Designing a minibinder against a bacterial STAS/SEC14 domain-containing protein

This site on a bacterial STAS/SEC14 domain-containing protein poses a problem of nonpolar fit. Its helices and loops present mostly aromatic and aliphatic side chains, with a few polar groups among them. A binder has to cover this uneven, oily surface while holding its own fold together. The starting binder has 68 residues in three helices.

Target sequence: MIELLQGFPDNVAAFACHGHVTKADYETVLIPDINDKLSRHKKLRVYYEIASDFAGFDPGAVWDDTKVGLSHFLSWERLAVVSDVDWIKHSVKLFGFMMPAQLRTFPTAEADSAREWIGQPQD

Starting binder sequence: SSPENEARARALARRIGAAMVEYMENDGLSAEEAFKAVLREFRDEIIEAYRENGEDDGVEELNEVLAQ

Co-folded model of the target and the binder:
Amino acid sequence: MIELLQGFPDNVAAFACHGHVTKADYETVLIPDINDKLSRHKKLRVYYEIASDFAGFDPGAVWDDTKVGLSHFLSWERLAVVSDVDWIKHSVKLFGFMMPAQLRTFPTAEADSAREWIGQPQD
Amino acid sequence: SSPENEARARALARRIGAAMVEYMENDGLSAEEAFKAVLREFRDEIIEAYRENGEDDGVEELNEVLAQ
């Protein structure tokens, strides 16, 4: 499941992943929110949290994540990944250079720092 | 870095994402298992992309992940 998080600036797409994350979660929650925000903003920031009950992605979610990242390639400004899941943190660190965005990973204990950073002015 | 290097990195990312899905669908791997499988399959291409983009720290990270 993907939860839309509240309390972020309008140029931030903010999500929390719970349990099994599916293609339907991407297509009904994440992708519509990103597309809506990109209709108002040229650049977008993403706050992506992996909740403690996270249990995995299905293959359709993996493909939709790949497609959305590449289809808006020049639109990403910042990505904060909040997770204690090692392979997710490694994937961000290993593949982040492929994206023009500023990318950071945060442990879940530092979620407040991630929220502060994703909202800061660019300087 | 250069437009050519950026385009090459995007093409590699698309291939890795597709391969990951293929491991999950055809071999029944979890996303985590598929992630490690694509790192092994694409290791040399990922290293070359790091060097082309001045990301030498990425090579060390990749080797550390694969050693686990």

All structures and changes in binding described here come from computation, not from experiment. Each candidate is built on and compared with the working design, the best-ranked binder up to that point. Substitutions are always in the binder.

1. Arg10Lys is predicted to weaken binding. In the binder's first helix, arginine lies against target Phe73, whereas lysine meets target Leu70 instead. The flat guanidinium group may suit the aromatic ring better in this setting, and Arg10 stays.

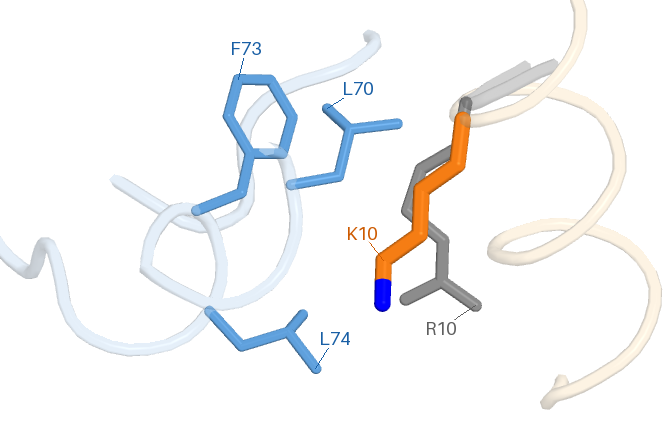
Arg10Lys, with the old side chain in gray, the new one in orange and target Leu70, Phe73 and Leu74 in blue. Here and below, any dashes link polar atoms that lie close in one sampled model; the text follows the consensus of the predictions, so the two can differ.

2. Ala9Asn with Arg14Tyr is predicted to strengthen binding. Both lie in the first helix. Asn9 keeps alanine's contact with target Met98, while Tyr14 keeps target Leu70 and adds Trp63. Binder Arg10 also reaches Leu70, although the second helix loses some packing. An aromatic ring spanning two hydrophobic residues is a plausible source of the gain, but neither substitution is tested alone. Both enter the working design.

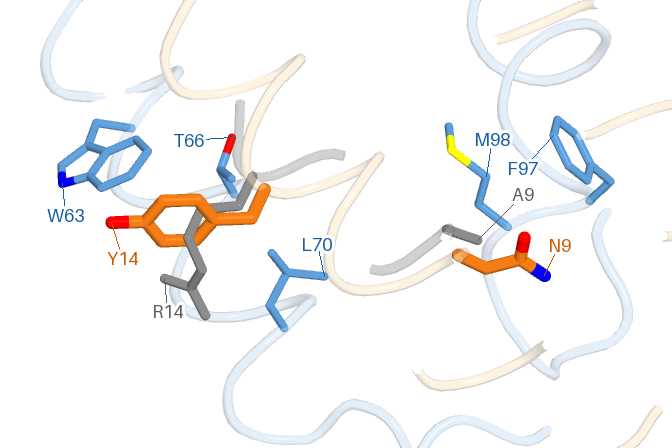
Arg14Tyr and Ala9Asn with target Trp63, Thr66, Leu70, Phe97 and Met98.

3. Arg10Lys with Ala18Lys leaves predicted binding about the same. Here lysine reproduces what Arg10 now does, touching target Leu70 and Phe73 and donating a hydrogen bond to the Leu70 backbone. Farther along the first helix, Lys18 rests on target Trp63 as alanine does. Neither is carried forward.

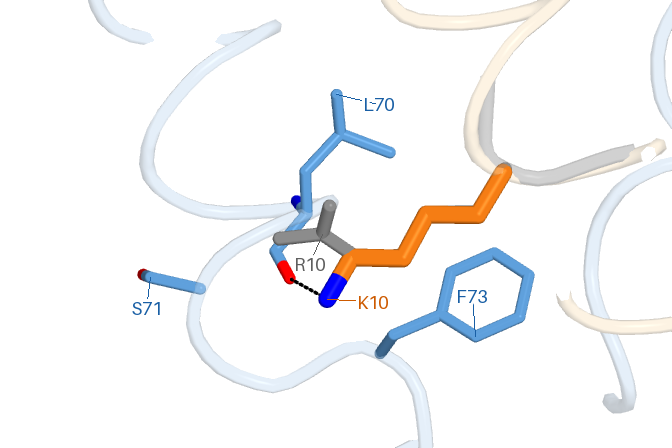
Arg10Lys beside target Leu70, Ser71 and Phe73.

4. With Val21Tyr and Phe35Val, the candidate is predicted to bind far more weakly. In the first helix, Tyr21 trades valine's contacts with target Val62 and Trp63 for Pro59. In the second, Val35 still meets target Trp87 and Phe95 but falls short of His90 and Ser91. One side chain may be too large and the other too small, though their effects cannot be separated. Both are dropped.

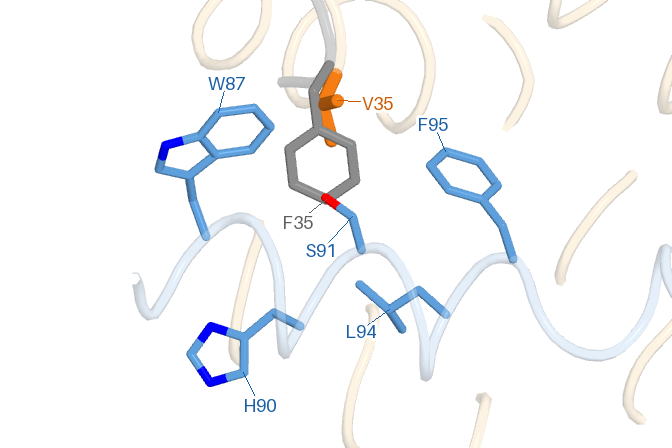
Phe35Val among target Trp87, His90, Ser91, Leu94 and Phe95.

5. Arg10Ile with Tyr14Met is predicted to destabilize the complex. Ile10 touches target Leu74, giving up Phe73, Leu70 and the backbone hydrogen bond. Met14 retains tyrosine's partners, target Trp63 and Leu70, but binder Ala18 and Val21 each lose some contact. Nonpolar character alone seems insufficient along this helix, where reach and shape probably matter too. The working design is unchanged.

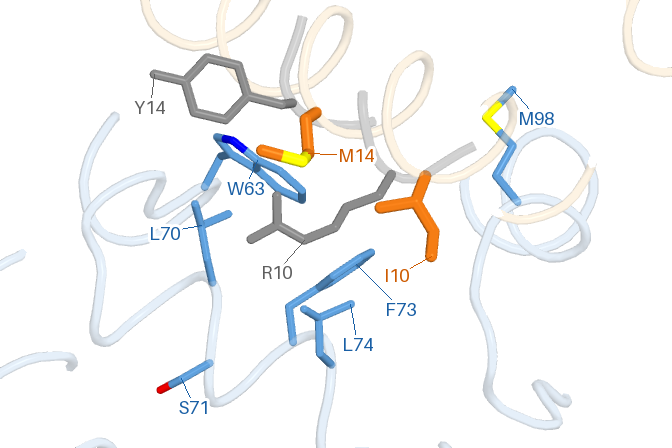
Arg10Ile and Tyr14Met with target Trp63, Leu70, Phe73 and Leu74.

6. Ala13Leu makes no appreciable difference to predicted binding. This first-helix alanine touches target Met98, and leucine extends to Leu70 and Met99 as well. There is evidently room for a larger side chain, but the contacts do not explain why filling it brings no benefit. Ala13 remains.

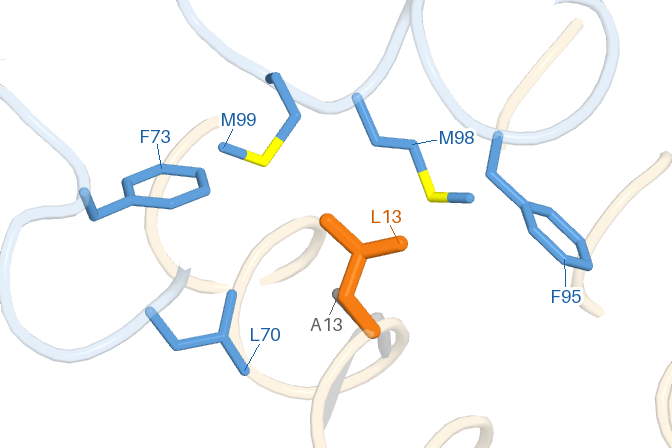
Ala13Leu near target Leu70, Phe73, Phe95, Met98 and Met99.

7. The Ile46Leu candidate is predicted to bind more tightly. Isoleucine in the second helix only grazes target Phe95 and Phe97, while leucine settles against both rings. Moving the branch one carbon outward probably places the same nonpolar bulk closer to them. Elsewhere, binder Tyr50 gains contact with target Leu94 and binder Glu61 hydrogen-bonds to target His90, while binder Met20 and Leu62 lose contacts. Leu46 joins the working design.

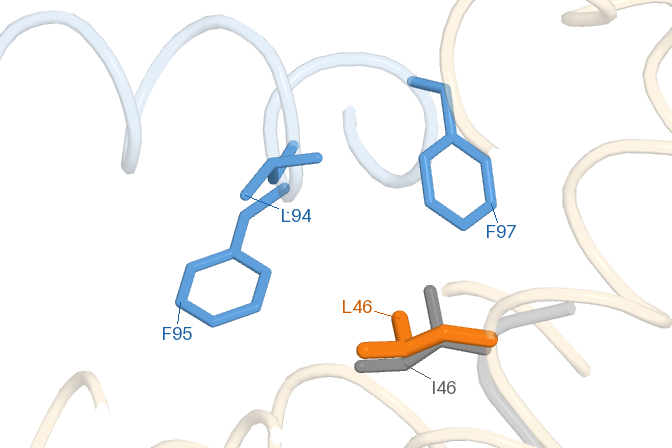
Ile46Leu beside target Leu94, Phe95 and Phe97.

8. Ala18Lys and Val21Thr together give weaker predicted binding. Lys18 scarcely reaches target Trp63, and Thr21 exchanges valine's close fit against target Val62 and Trp63 for glancing contact with Gly60 and Trp63. Binder Tyr14 gains a hydrogen bond to target Asp65, which apparently cannot offset poorer coverage of this hydrophobic patch by the more polar pair. Neither is kept.

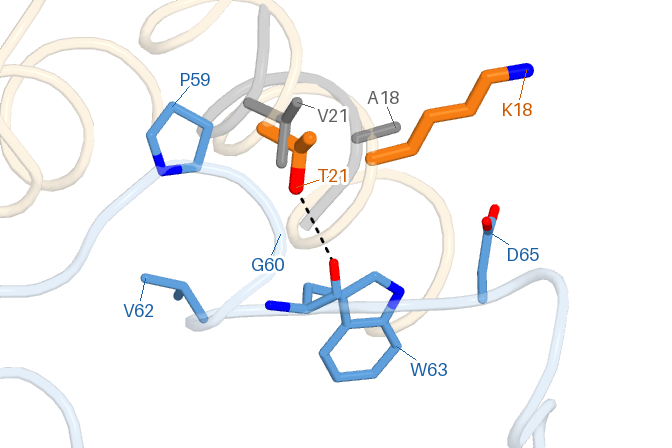
Val21Thr and Ala18Lys with target Pro59, Gly60, Val62, Trp63 and Asp65.

9. With Glu6Arg and Glu25Ile, predicted binding is essentially unchanged. Binder position 6 only skims target Phe73, Leu74 and Pro100 with either charge, and Ile25 meets target Pro59 just as glutamate does. These positions at opposite ends of the first helix appear tolerant, perhaps because they lie at the rim of the interface. Both glutamates stay.

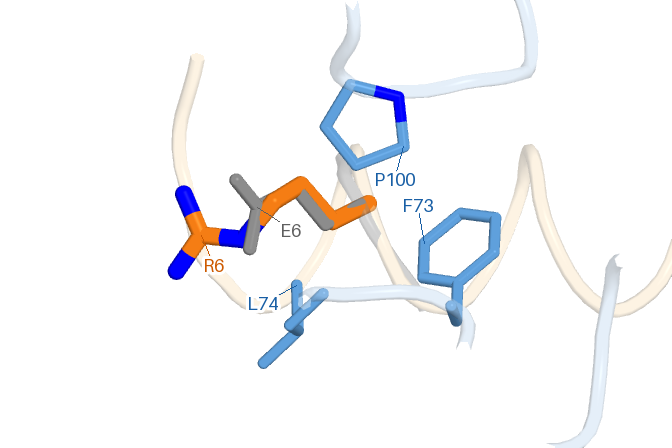
Glu6Arg near target Phe73, Leu74 and Pro100.

10. The candidate combining Arg10Lys and Ala13Leu is predicted to bind worse. Lys10 leaves target Leu70 and Phe73 for Leu74 and lacks arginine's hydrogen bond. Leu13 adds target Trp63 and Phe73 to its Met98 contact, while binder Ile16, Ala18 and Val21 lose packing. Since each substitution is tolerated in an earlier candidate, the two may compete for space near Phe73. The pair is discarded.

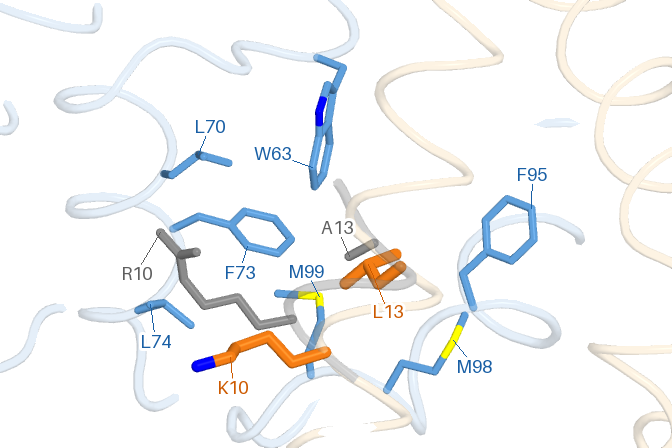
Ala13Leu and Arg10Lys with target Trp63, Leu70, Phe73, Leu74 and Met98.

11. Phe35Ile with Leu46Trp is predicted to weaken binding greatly. Ile35 holds target Trp87 and Phe95 but loses His90 and Ser91, as valine does in candidate 4. Trp46 adds target Leu94 and Met98 to leucine's partners. The repeated pattern suggests that the Phe35 ring matters, although the bulky tryptophan could also be responsible. Phe35 and Leu46 are retained.

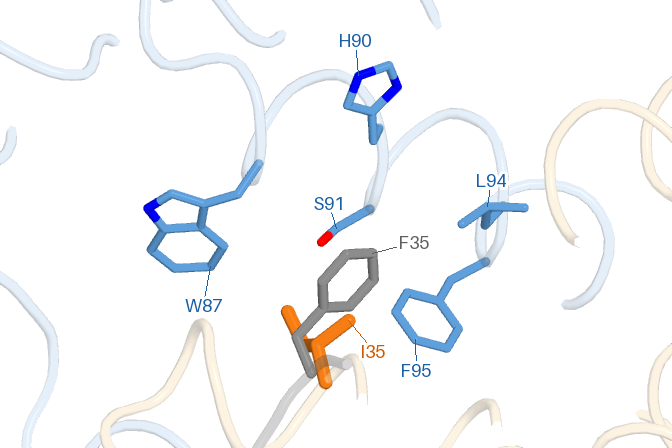
Phe35Ile among target Trp87, His90, Ser91, Leu94 and Phe95.

12. Val21Thr alone is predicted to destabilize the complex. Threonine has nearly valine's shape, with a hydroxyl replacing a methyl group. It forms a hydrogen bond to the backbone of target Trp63 but loses the nonpolar fit against Val62 and Trp63, and binder Ala18 also slips off that tryptophan. The polar bond seems a poor exchange, so Val21 stays.

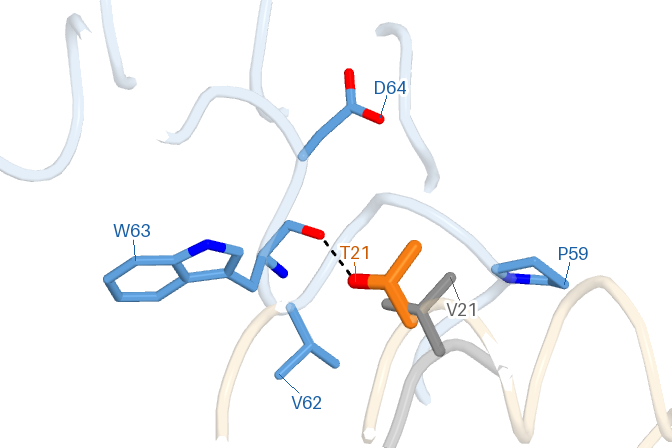
Val21Thr beside target Pro59, Val62, Trp63 and Asp64.

13. Arg10Lys alone, on the current working design, leaves predicted binding about level. Lysine lacks the hydrogen bond to the target Leu70 backbone but still lies against Leu70 and Phe73. That bond therefore looks dispensable, and keeping Phe73 may be what separates this result from candidate 1. Arg10 remains in place.

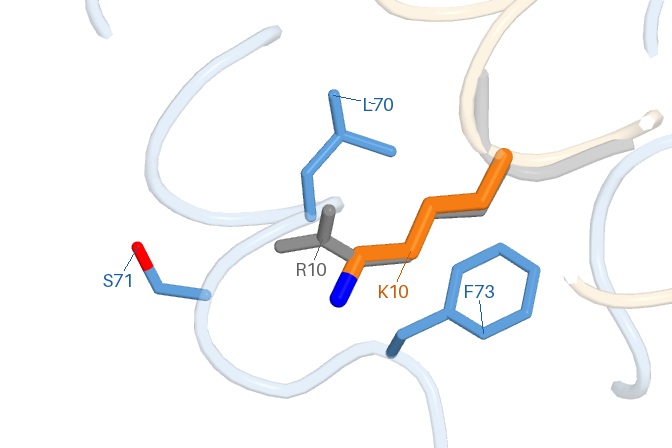
Arg10Lys with target Leu70, Ser71 and Phe73.

14. With Leu39Arg and Ala49Glu, both in the second helix, predicted binding is much weaker. Arg39 keeps target Leu94 but loses Phe95, while Glu49 touches target Phe97 as alanine does. In the third helix, binder Glu61 loses its hold on target His90 and Leu94. Stripping water from charged groups beside this nonpolar surface is probably costly, and either substitution could contribute. Neither is adopted.

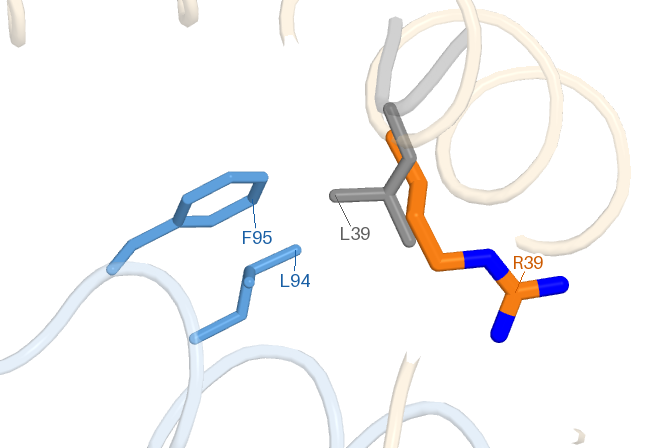
Leu39Arg beside target Leu94 and Phe95.

15. Leu39His with Glu61His is predicted to destabilize the complex severely. Where leucine covers target Leu94 and Phe95, His39 merely brushes Leu94. His61 keeps target Lys93 but loses Leu94 and the hydrogen bond to His90. Binder Phe35 and Leu46 also part from Phe95. Uncovering that ring is a likely cost, though it cannot be separated from the loss of Glu61. Both substitutions are set aside.

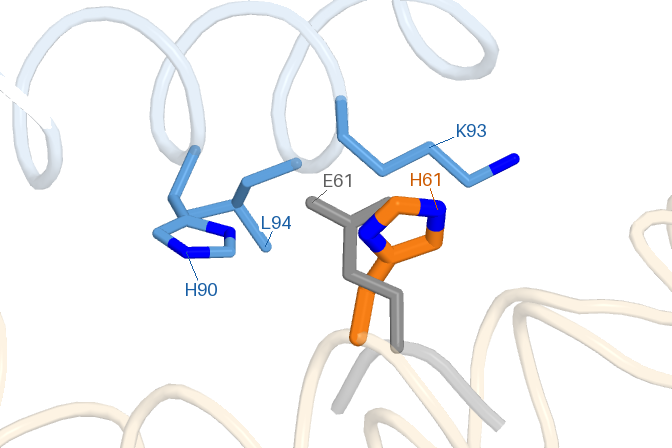
Glu61His near target His90, Lys93 and Leu94.

16. Leu46Ile with Asn53Leu is predicted to weaken binding. Ile46 again makes only marginal contact with target Phe95 and Phe97. Leu53, late in the second helix, meets Phe97 as asparagine does, while binder Glu55 in the following loop loses that ring. Candidate 7 points to the reversal at position 46 as the likely cause, leaving the effect of Leu53 unknown. Neither is kept.

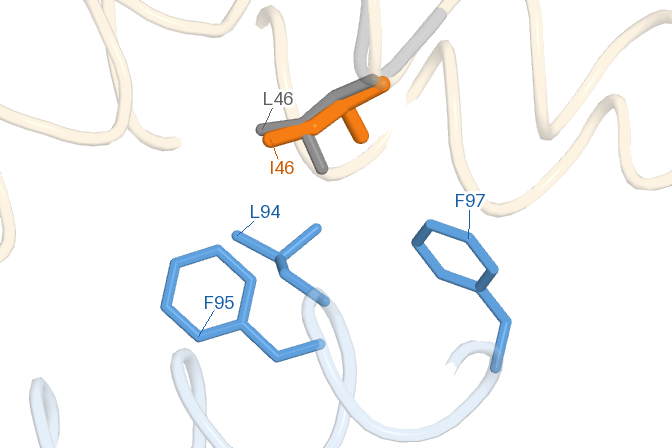
Leu46Ile beside target Leu94, Phe95 and Phe97.

The best design overall is candidate 7, which carries Ala9Asn, Arg14Tyr and Ile46Leu. It is predicted to bind far more tightly than the starting binder, and its interface is modelled with confidence.

Final binder sequence: SSPENEARNRALAYRIGAAMVEYMENDGLSAEEAFKAVLREFRDELIEAYRENGEDDGVEELNEVLAQ

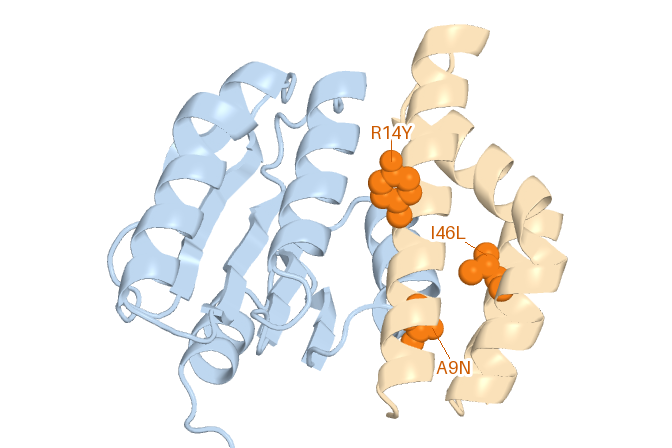
The whole final complex, with the target in pale blue, the binder in pale orange and the side chains that differ from the start as orange spheres.

The predictions favor a binder that covers two hydrophobic stretches of the target with closely fitted side chains. Against target Val62, Trp63, Leu70 and Phe73, the first helix does best with a compact nonpolar valine at 21, a long side chain at 10 that stays on Phe73, and tyrosine at 14, whose benefit is seen only together with Asn9. Against the stretch from target Trp87 to Phe97, leucine at binder position 46 has the clearest support. Paired substitutions also argue for keeping the binder's aromatic Phe35, its nonpolar Leu39, and Glu61 as a hydrogen-bond partner for target His90.

The predictions disfavor threonine at binder position 21 and isoleucine at 46. With less certainty about individual causes, they also disfavor smaller branched residues at 35, charged or polar ones at 39, and large rings at 21 or 46. The changes tried at 6, 13, 18 and 25 offer no predicted gain, and extra contacts or hydrogen bonds count for little when the existing nonpolar fit is disturbed.